# Shaping a minibinder for a DUF2750 protein

Target, a DUF2750 domain-containing protein from Alcanivoracaceae: MTYSLDSTQLRKAMSLPADERYDYFVKQAVTHNEIWSLAQGDDWVALRAEDEECLPVWPHPDMAAAWAGDDWAGYSPAVIHLDVWLERWLPGMTDDETSVAIMPGDDDESVVVSPGELQQSLVAAMLEIKPKKG

Starting binder, 77 residues: QKYNVIELEFKDKDGNVIDLTFKFDADDPDDLKGLIAFLLALADDAADEKQRFKAYYYIYLVIKAIRNNSDYEVVLQ

Predicted structure:
């Protein structure tokens, strides 16, 4: 089960410049504890950017689906919960030297970061988020 | 009283291997601020990206322990 995102919010977010989509992604991921990518069974999308293999990620499944279009038929949005992302995926991607393409949008661009750079951004954002009253 | 223990082996930029054990009370905000500040400083002094990654991973584990134990407000200075 994931949080709601209407079409106006989706189009607005996907039309942001890539550096603003990075900040948007980090904020949404730590708020909702969800990372989304595209998978077909156990096969995850891998993109090449500047001769670098990377995993694209979005904060919401409808954004991943909107980007995929017909080019990735057979792939569907798949969630990686934030704890699994931080505890298993980023460490494994560091070992594999696989980068992360953050929220490819309408311009078909994205910020590409190392797993360590993304870890730092996510952890910093987690430190900034105050739990609501108990 | 309940507390958590962090044990880590860390390598700084001068090549020193540092073995650290830190006990903290997840209900004590001053312990939490001090530990997070210490780990951030450790990350700045990391030998390489793997050591920096390790320091941030432990910061995440502290956050996770805090969230599992109680509501709190943590603000870095």
């Amino acid at each position: 089960m994931t949080y709601s995102l209407d079409s106006t919010q989706l189009r607005k977010a996907m039309s942001l410049p890539a550096d603003e989509r990075y900040d948007y992604f980090v904020k949404q991921a730590v708020t909702h504890n969800e990372i989304w990518s595209l998978a077909q069974g156990d096969d995850w999308v891998a993109l090449r950017a500047e001769d670098e293999e990377c995993l694209p990620v979005w904060p919401h499944p409808d954004m991943a689906a909107a980007w995929a279009g017909d080019d990735w038929a057979g792939y569907s949005p798949a969630v990686i919960h934030l704890d699994v992302w931080l505890e298993r995926w980023l460490p494994g991607m560091t070992d594999d030297e696989t980068s992360v393409a953050i929220m490819p949008g309408d311009d078909d661009e994205s910020v590409v970061v190392s797993p360590g750079e993304l870890q730092q951004s996510l952890v910093a954002a987690m430190l900034e988020i105050k739990p609501k009253k108990g | 009283q309940k507390y958590n223990v962090i044990e880590l082996e860390f390598k700084d930029k001068d090549g020193n291997v540092i073995d650290l054990t830190f006990k903290f009370d997840a209900d004590d905000p001053d312990d939490l601020k001090g530990l997070i500040a210490f780990l951030l400083a450790l990350a700045d002094d990391a030998a390489d990206e793997k050591q920096r990654f390790k320091a941030y991973y432990y910061i995440y584990l502290v956050i996770k322990a805090i969230r599992n134990n109680s509501d709190y407000e943590v603000v870095l200075q």

The binder's second helix lies across a helical surface of the target, where Leu86, Leu90, Val123, Met126 and Leu127 offer nonpolar contact and Glu87, Asp95, Gln119 and Gln120 offer polar partners. All structures and outcomes here come from computation, not experiment.

Each step alters the running best, initially the starting binder. Changed residues belong to the binder, and the partners they touch belong to the target.

## The binder's second helix

Problem 1. Glutamate 49 to lysine and glutamate 73 to alanine replace residues that graze Gly116 and Lys130, respectively. Isoleucine 63 to valine shortens a side chain resting on Met126 and Leu127. Which direction does predicted binding move?

Solution. Sharply downward, and no reliable pose emerges. Lost nonpolar contact or altered charge could be responsible.

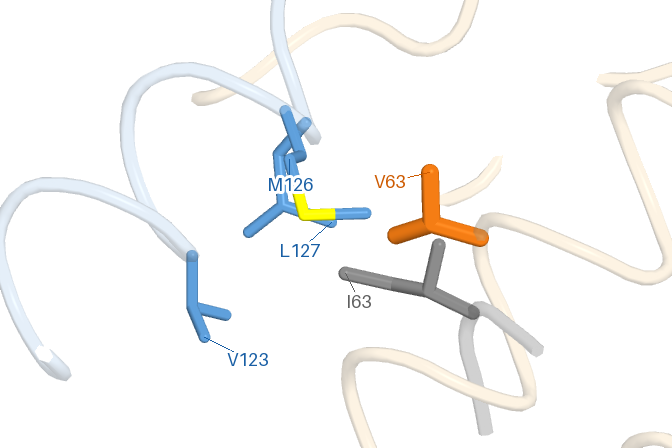
Isoleucine 63 to valine near target Val123, Met126 and Leu127, with the old side chain gray, the new orange and the target blue. Here and below, any dashes link polar atoms that lie close in one sampled model; the text counts only contacts that most of the models share.

Problem 2. Phe53 contacts Leu90, Pro91, Gly116 and Gln119, while Tyr56 covers Gln119, Gln120 and Val123. Is the predicted effect of phenylalanine 53 to alanine with tyrosine 56 to histidine positive, negative or null?

Solution. Strongly negative. The binder finds no dependable placement, probably because both central side chains lose nonpolar bulk.

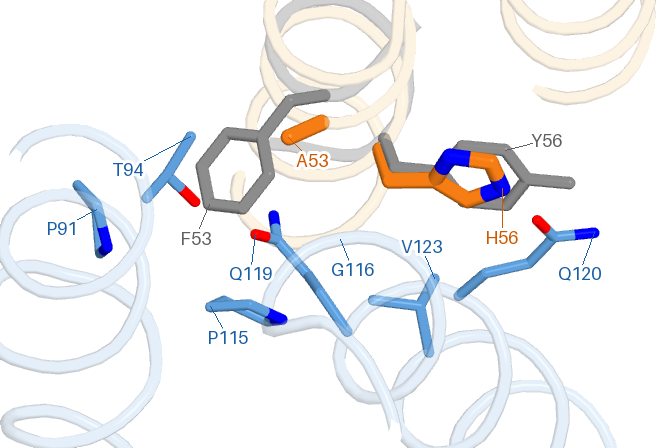
Phenylalanine 53 to alanine and tyrosine 56 to histidine near target Pro91, Gln119 and Val123.

Problem 3. Tyrosine 56 to asparagine removes the same ring, and leucine 76 to isoleucine alters a loop residue with no lasting contact. Does predicted binding improve on the running best?

Solution. No, it declines greatly. Asn56 hydrogen-bonds to Gln119 and keeps Val123 but loses Gln120, while Ile76 stays free. A small amide seems a poor substitute for a broad ring.

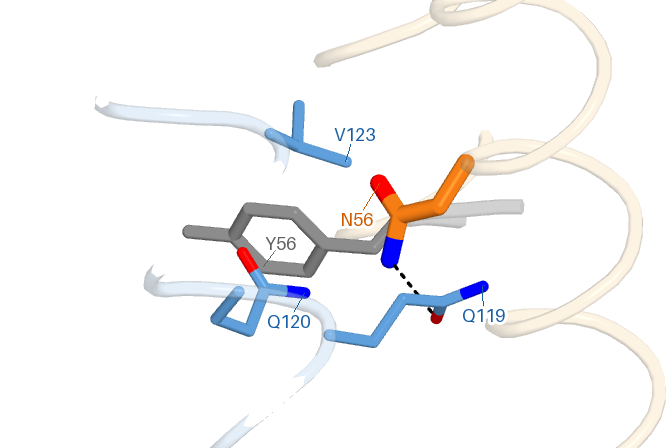
Tyrosine 56 to asparagine near target Gln119, Gln120 and Val123.

Problem 4. Lysine 64 to tyrosine replaces a salt-bridge partner of Glu87. Arginine 67 to methionine replaces a residue brushing Asn33, Met126 and Ile129. What happens to predicted binding?

Solution. It decreases steeply. Met67 settles on Ile129, but Tyr64 finds no partner, and binder Tyr60 also leaves Glu87. Removing positive charges likely suits this acidic edge poorly.

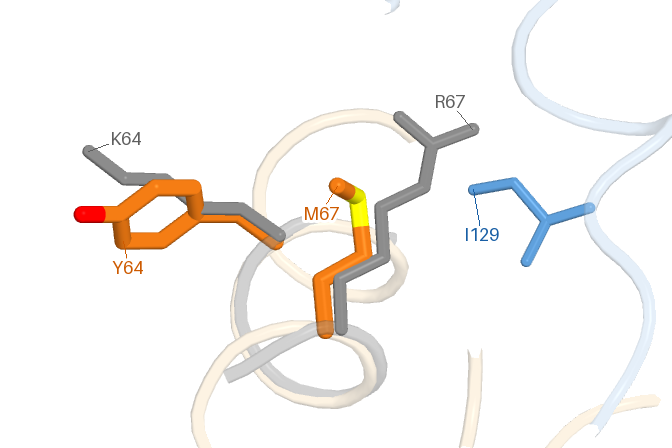
Arginine 67 to methionine and lysine 64 to tyrosine near target Ile129, with the old binder overlaid on the new pose.

Problem 5. Glutamate 49 to asparagine and arginine 67 to valine both replace lightly touching residues, beside Gly116 and beside Asn33, Met126 and Ile129. Which way does predicted binding go?

Solution. Far downward. Asn49 reaches Thr94, but Val67 makes no lasting contact, and binder Ile59 and Tyr60 lose Leu127 and Glu87, respectively. Arginine's reach may matter.

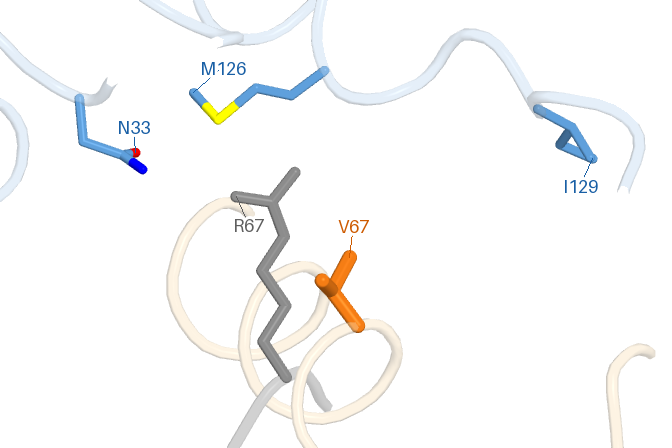
Arginine 67 to valine near target Asn33, Met126 and Ile129.

Problem 6. Phenylalanine 53 to histidine and tyrosine 56 to threonine revisit the rings around Gln119. Is the predicted effect positive, negative or null?

Solution. Strongly negative. His53 hydrogen-bonds to Thr94 and Gln119, but Thr56 gives up Gln120, and binder Tyr60 and Lys64 lose Glu87. Polar bonds apparently cannot repay the lost packing.

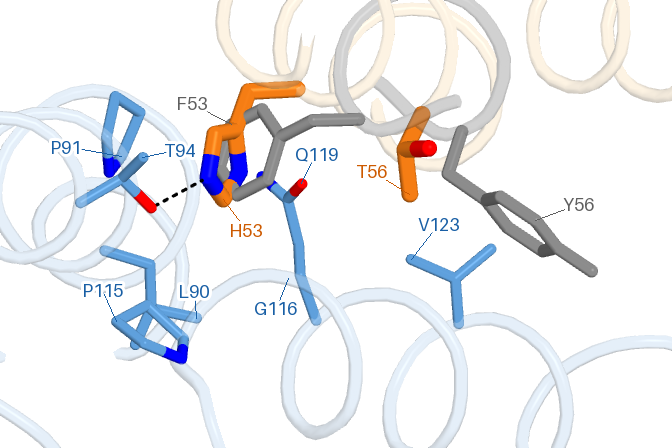
Phenylalanine 53 to histidine and tyrosine 56 to threonine near target Leu90, Thr94, Gln119 and Val123.

Problem 7. Phenylalanine 53 to methionine replaces the ring on Leu90 and Pro91. Proline 29 to leucine, in the first helix, and leucine 76 to valine alter residues without steady partners. Does predicted binding improve?

Solution. Yes, and all three changes enter the running best. Met53 trades Pro91 for Thr94 and Pro115, keeping Leu90, Gly116 and Gln119. Leu29 meets Ile129, and Val76 meets target Lys27 and Val30. A flexible nonpolar fit and a wider footprint may both help, though their shares cannot be separated.

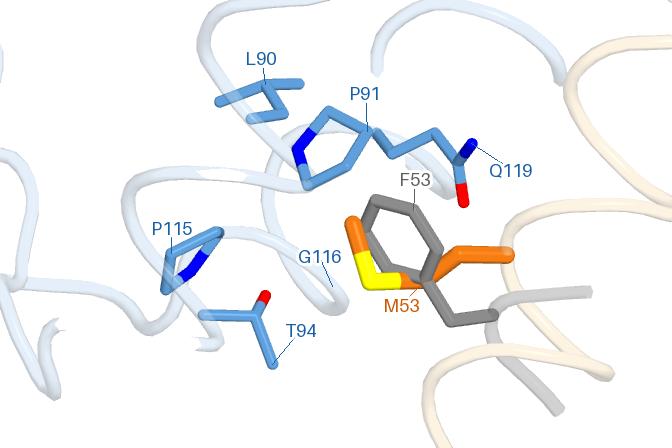
Phenylalanine 53 to methionine near target Leu90, Thr94, Pro115 and Gln119.

Problem 8. Tyrosine 56 to tryptophan enlarges the ring lying on Gln119, Gln120 and Val123. Leucine 35 to alanine trims a first-helix residue that is off the interface. What happens to predicted binding?

Solution. It increases, and both changes carry forward. Trp56 gives up tyrosine's hydrogen bond to Gln120 but extends onto Ala124, and binder Glu73 gains a salt bridge with Lys130. Ala35 touches no target residue, so broader ring coverage is the likelier, though unproven, explanation.

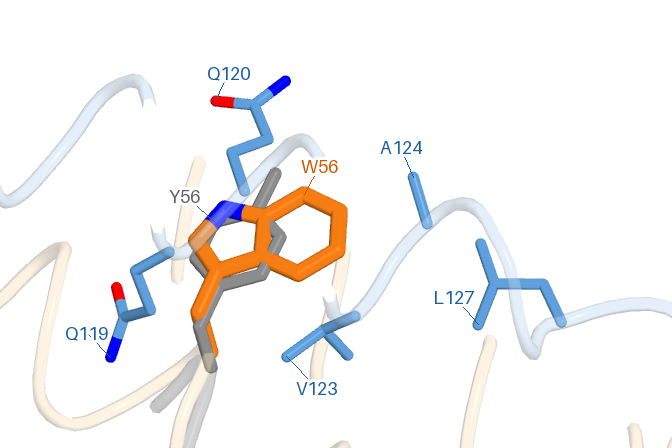
Tyrosine 56 to tryptophan near target Gln119, Gln120, Val123 and Ala124.

## The binder's loops and third strand

Problem 9. Leucine 32 to serine replaces a first-helix residue skimming Ile129. Serine 70 to asparagine alters a loop residue whose backbone bonds to Lys132. Which direction does predicted binding move?

Solution. Sharply downward. Neither new residue holds the target, the pose shifts, and binder Leu29 leaves Ile129. The loop's shape or the helix's packing may be disturbed.

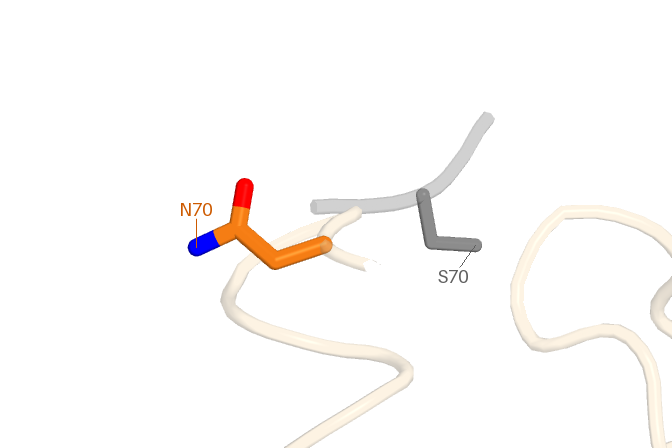
Serine 70 to asparagine, with the old binder overlaid on the new pose.

Problem 10. Glutamine 51 to serine and asparagine 69 to glutamate alter residues without target partners. Aspartate 71 to glycine alters one paired with Lys132, backbone to backbone. Is the predicted effect positive, negative or null?

Solution. Strongly negative. Gly71 keeps its bond, yet binder Arg52 loses Gly116 and Gln120, and binder Lys50 loses Thr94. Contacts at the changed positions do not explain this.

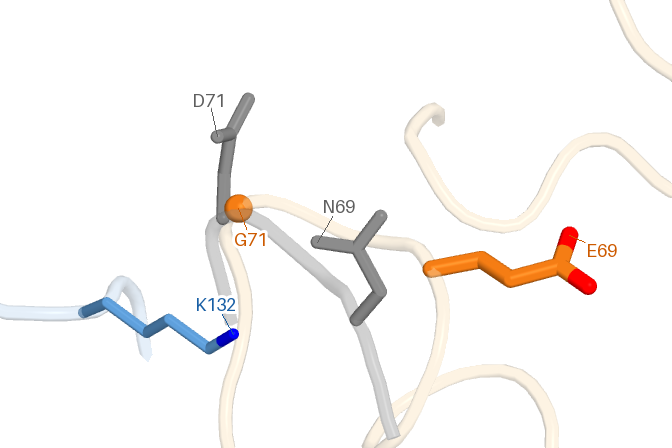
Aspartate 71 to glycine and asparagine 69 to glutamate near target Lys132.

Problem 11. Glu73, Val75 and Gln77 form backbone hydrogen bonds with Lys130, Glu128 and Ala125, respectively. With glutamate 73 to asparagine, valine 75 to threonine and glutamine 77 to leucine, does predicted binding improve?

Solution. No, it declines greatly. All three positions disengage, and the Lys130 salt bridge goes too. Side chains probably help keep this backbone pairing aligned.

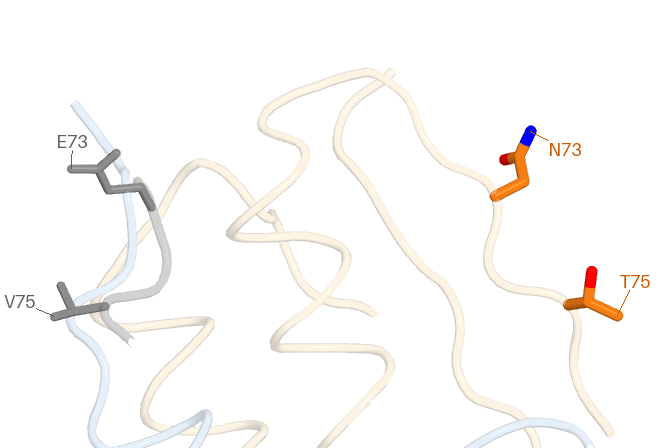
Glutamate 73 to asparagine and valine 75 to threonine, with the old binder overlaid on the new pose.

## The center and rim of the interface

Problem 12. Methionine 53 to asparagine replaces the side chain among Leu90, Thr94 and Pro115. Tyrosine 57 to phenylalanine alters a ring on Leu86 and Glu87, and aspartate 71 to tyrosine alters a partner of Lys132. What happens to predicted binding?

Solution. It decreases steeply. Asn53 retains only Gly116 and a backbone bond to Gln119, Phe57 loses Leu86, and Tyr71 detaches. Asparagine is probably too short and polar here, though any of these losses could contribute.

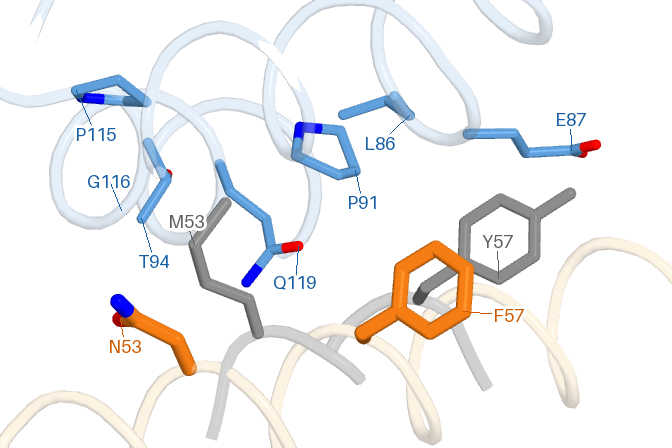
Methionine 53 to asparagine and tyrosine 57 to phenylalanine near target Leu86, Glu87, Gly116 and Gln119.

Problem 13. Leucine 8 to methionine, in the first strand, and alanine 47 to glycine, in a loop, involve no lasting target contacts. Which way does predicted binding go?

Solution. Downward. Both positions stay off the target, and binder Lys64 stops packing against Asp83. The contacts explain little, so the binder's own fold may be affected.

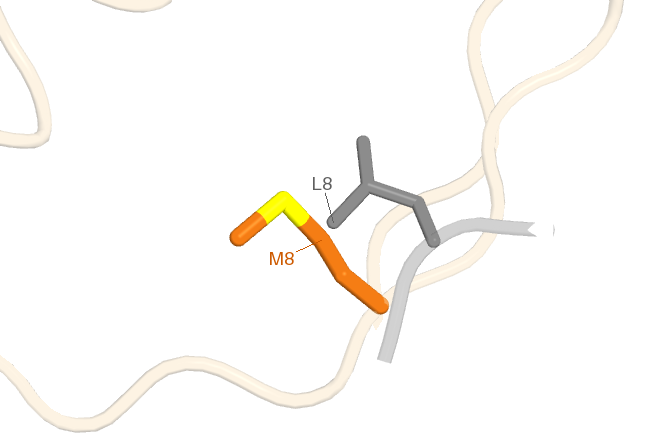
Leucine 8 to methionine in the binder.

Problem 14. Glu49 grazes Thr94 and Gly116, Arg52 hydrogen-bonds to Gly116 and Gln120, and Glu73 pairs with Lys130. Is the predicted effect of glutamate 49 to leucine, arginine 52 to alanine and glutamate 73 to methionine positive, negative or null?

Solution. Strongly negative. None of the replacements holds the target, likely because nonpolar side chains cannot supply the salt bridge and hydrogen bonds these rim positions make.

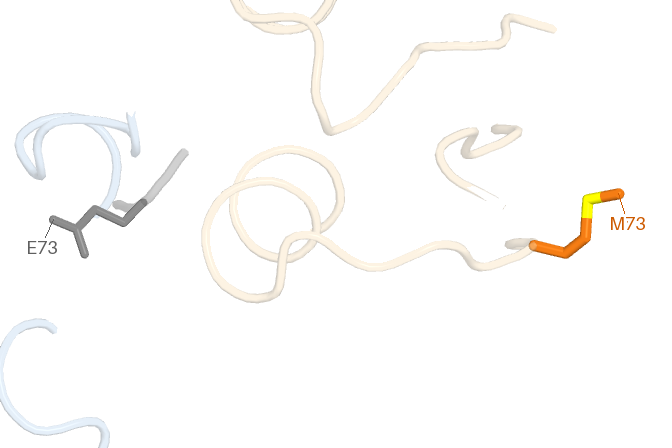
Glutamate 73 to methionine, with the old binder overlaid on the new pose.

Problem 15. Lysine 11 to threonine lies off the interface in the first strand, while serine 70 to alanine revisits the backbone bond to Lys132. Does predicted binding improve?

Solution. No, it declines greatly. Ala70 merely brushes Lys132, and binder Tyr72 loses Lys130. Since asparagine also loses this bond, serine may help shape the loop, though neither change is tested alone.

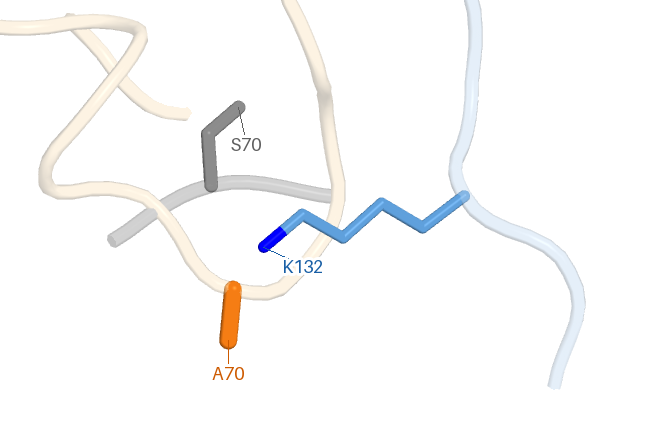
Serine 70 to alanine near target Lys132.

Problem 16. Trp56 spans Gln119, Gln120, Val123 and Ala124, Tyr72 covers Ile129 through Pro131, and Val74 rests on Met126. With tryptophan 56 to aspartate, tyrosine 72 to methionine and valine 74 to lysine, what happens to predicted binding?

Solution. It decreases steeply, and the pose moves. Asp56 keeps only Gln119, Met72 disengages, and Lys74 just grazes Lys133. Charges likely suit the nonpolar surfaces of Val123 and Met126 badly.

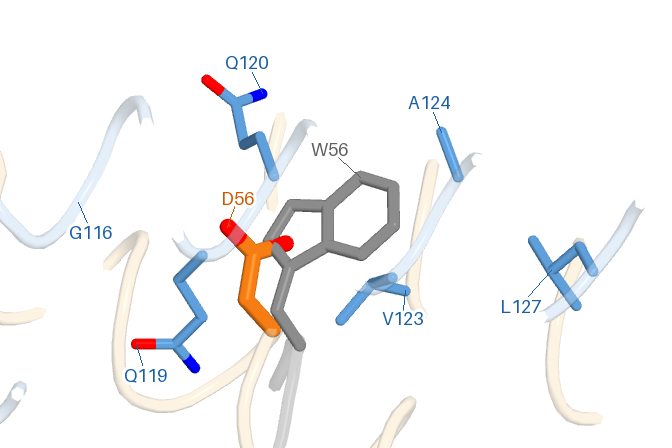
Tryptophan 56 to aspartate near target Gln119, Gln120, Val123 and Ala124.

Problem 17. Leu32 skims Ile129, Arg67 now hydrogen-bonds to target Val30 and Asn33, and Asp71 pairs with Lys132. Where does predicted binding move with leucine 32 to phenylalanine, arginine 67 to asparagine and aspartate 71 to glutamate?

Solution. Far downward. Phe32 and Asn67 lack partners, Glu71 only brushes Lys132, and binder Lys64 loses its salt bridge with Asp83. Asparagine probably cannot reach as arginine does.

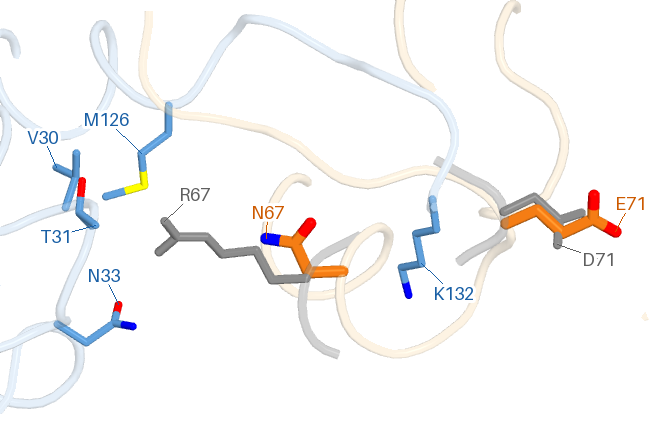
Arginine 67 to asparagine and aspartate 71 to glutamate near target Val30, Asn33 and Lys132.

## The whole interface

The best design comes from step 8 and carries Leu29, Ala35, Met53, Trp56 and Val76. It is predicted to bind far better than the start, with a confidently modelled interface.

Final sequence: QKYNVIELEFKDKDGNVIDLTFKFDADDLDDLKGAIAFLLALADDAADEKQRMKAWYYIYLVIKAIRNNSDYEVVVQ

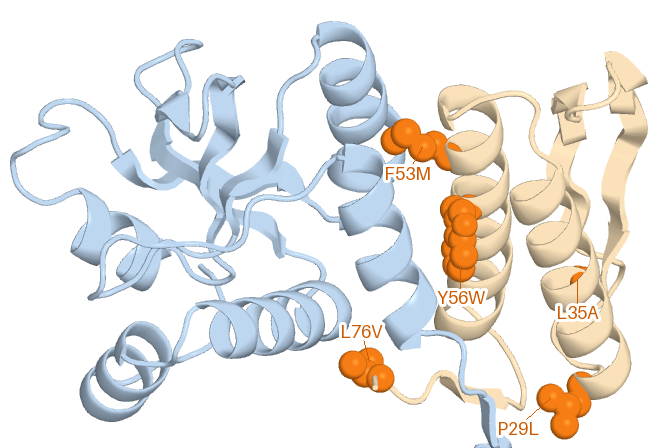
The final complex, target pale blue and binder pale orange, with side chains that differ from the start as orange spheres.

Because changes arrive in groups, single-position preferences remain inferences. The predictions favor a long nonpolar side chain at binder position 53, beside target Leu90 and Pro115, and a broad aromatic at 56, over Val123 and Ala124. Binder Tyr57, Tyr60 and Ile63 continue this surface across target Leu86 and Met126, while Leu29 and Val76 extend it to target Ile129 and Val30.

At the rim, they favor long, positive side chains: binder Lys50 for target Asp95, Arg52 for Gly116 and Gln120, Lys64 for Asp83, and Arg67 for Val30 and Asn33. They also favor keeping binder residues 70 to 77 along target Ala125 to Lys132, with Ser70 and Asp71 in the loop, Tyr72 and Val74 for packing, and Glu73 opposite Lys130.

They disfavor small or polar residues at 53 and 56, stripping charges from the rim, and disturbing that backbone pairing.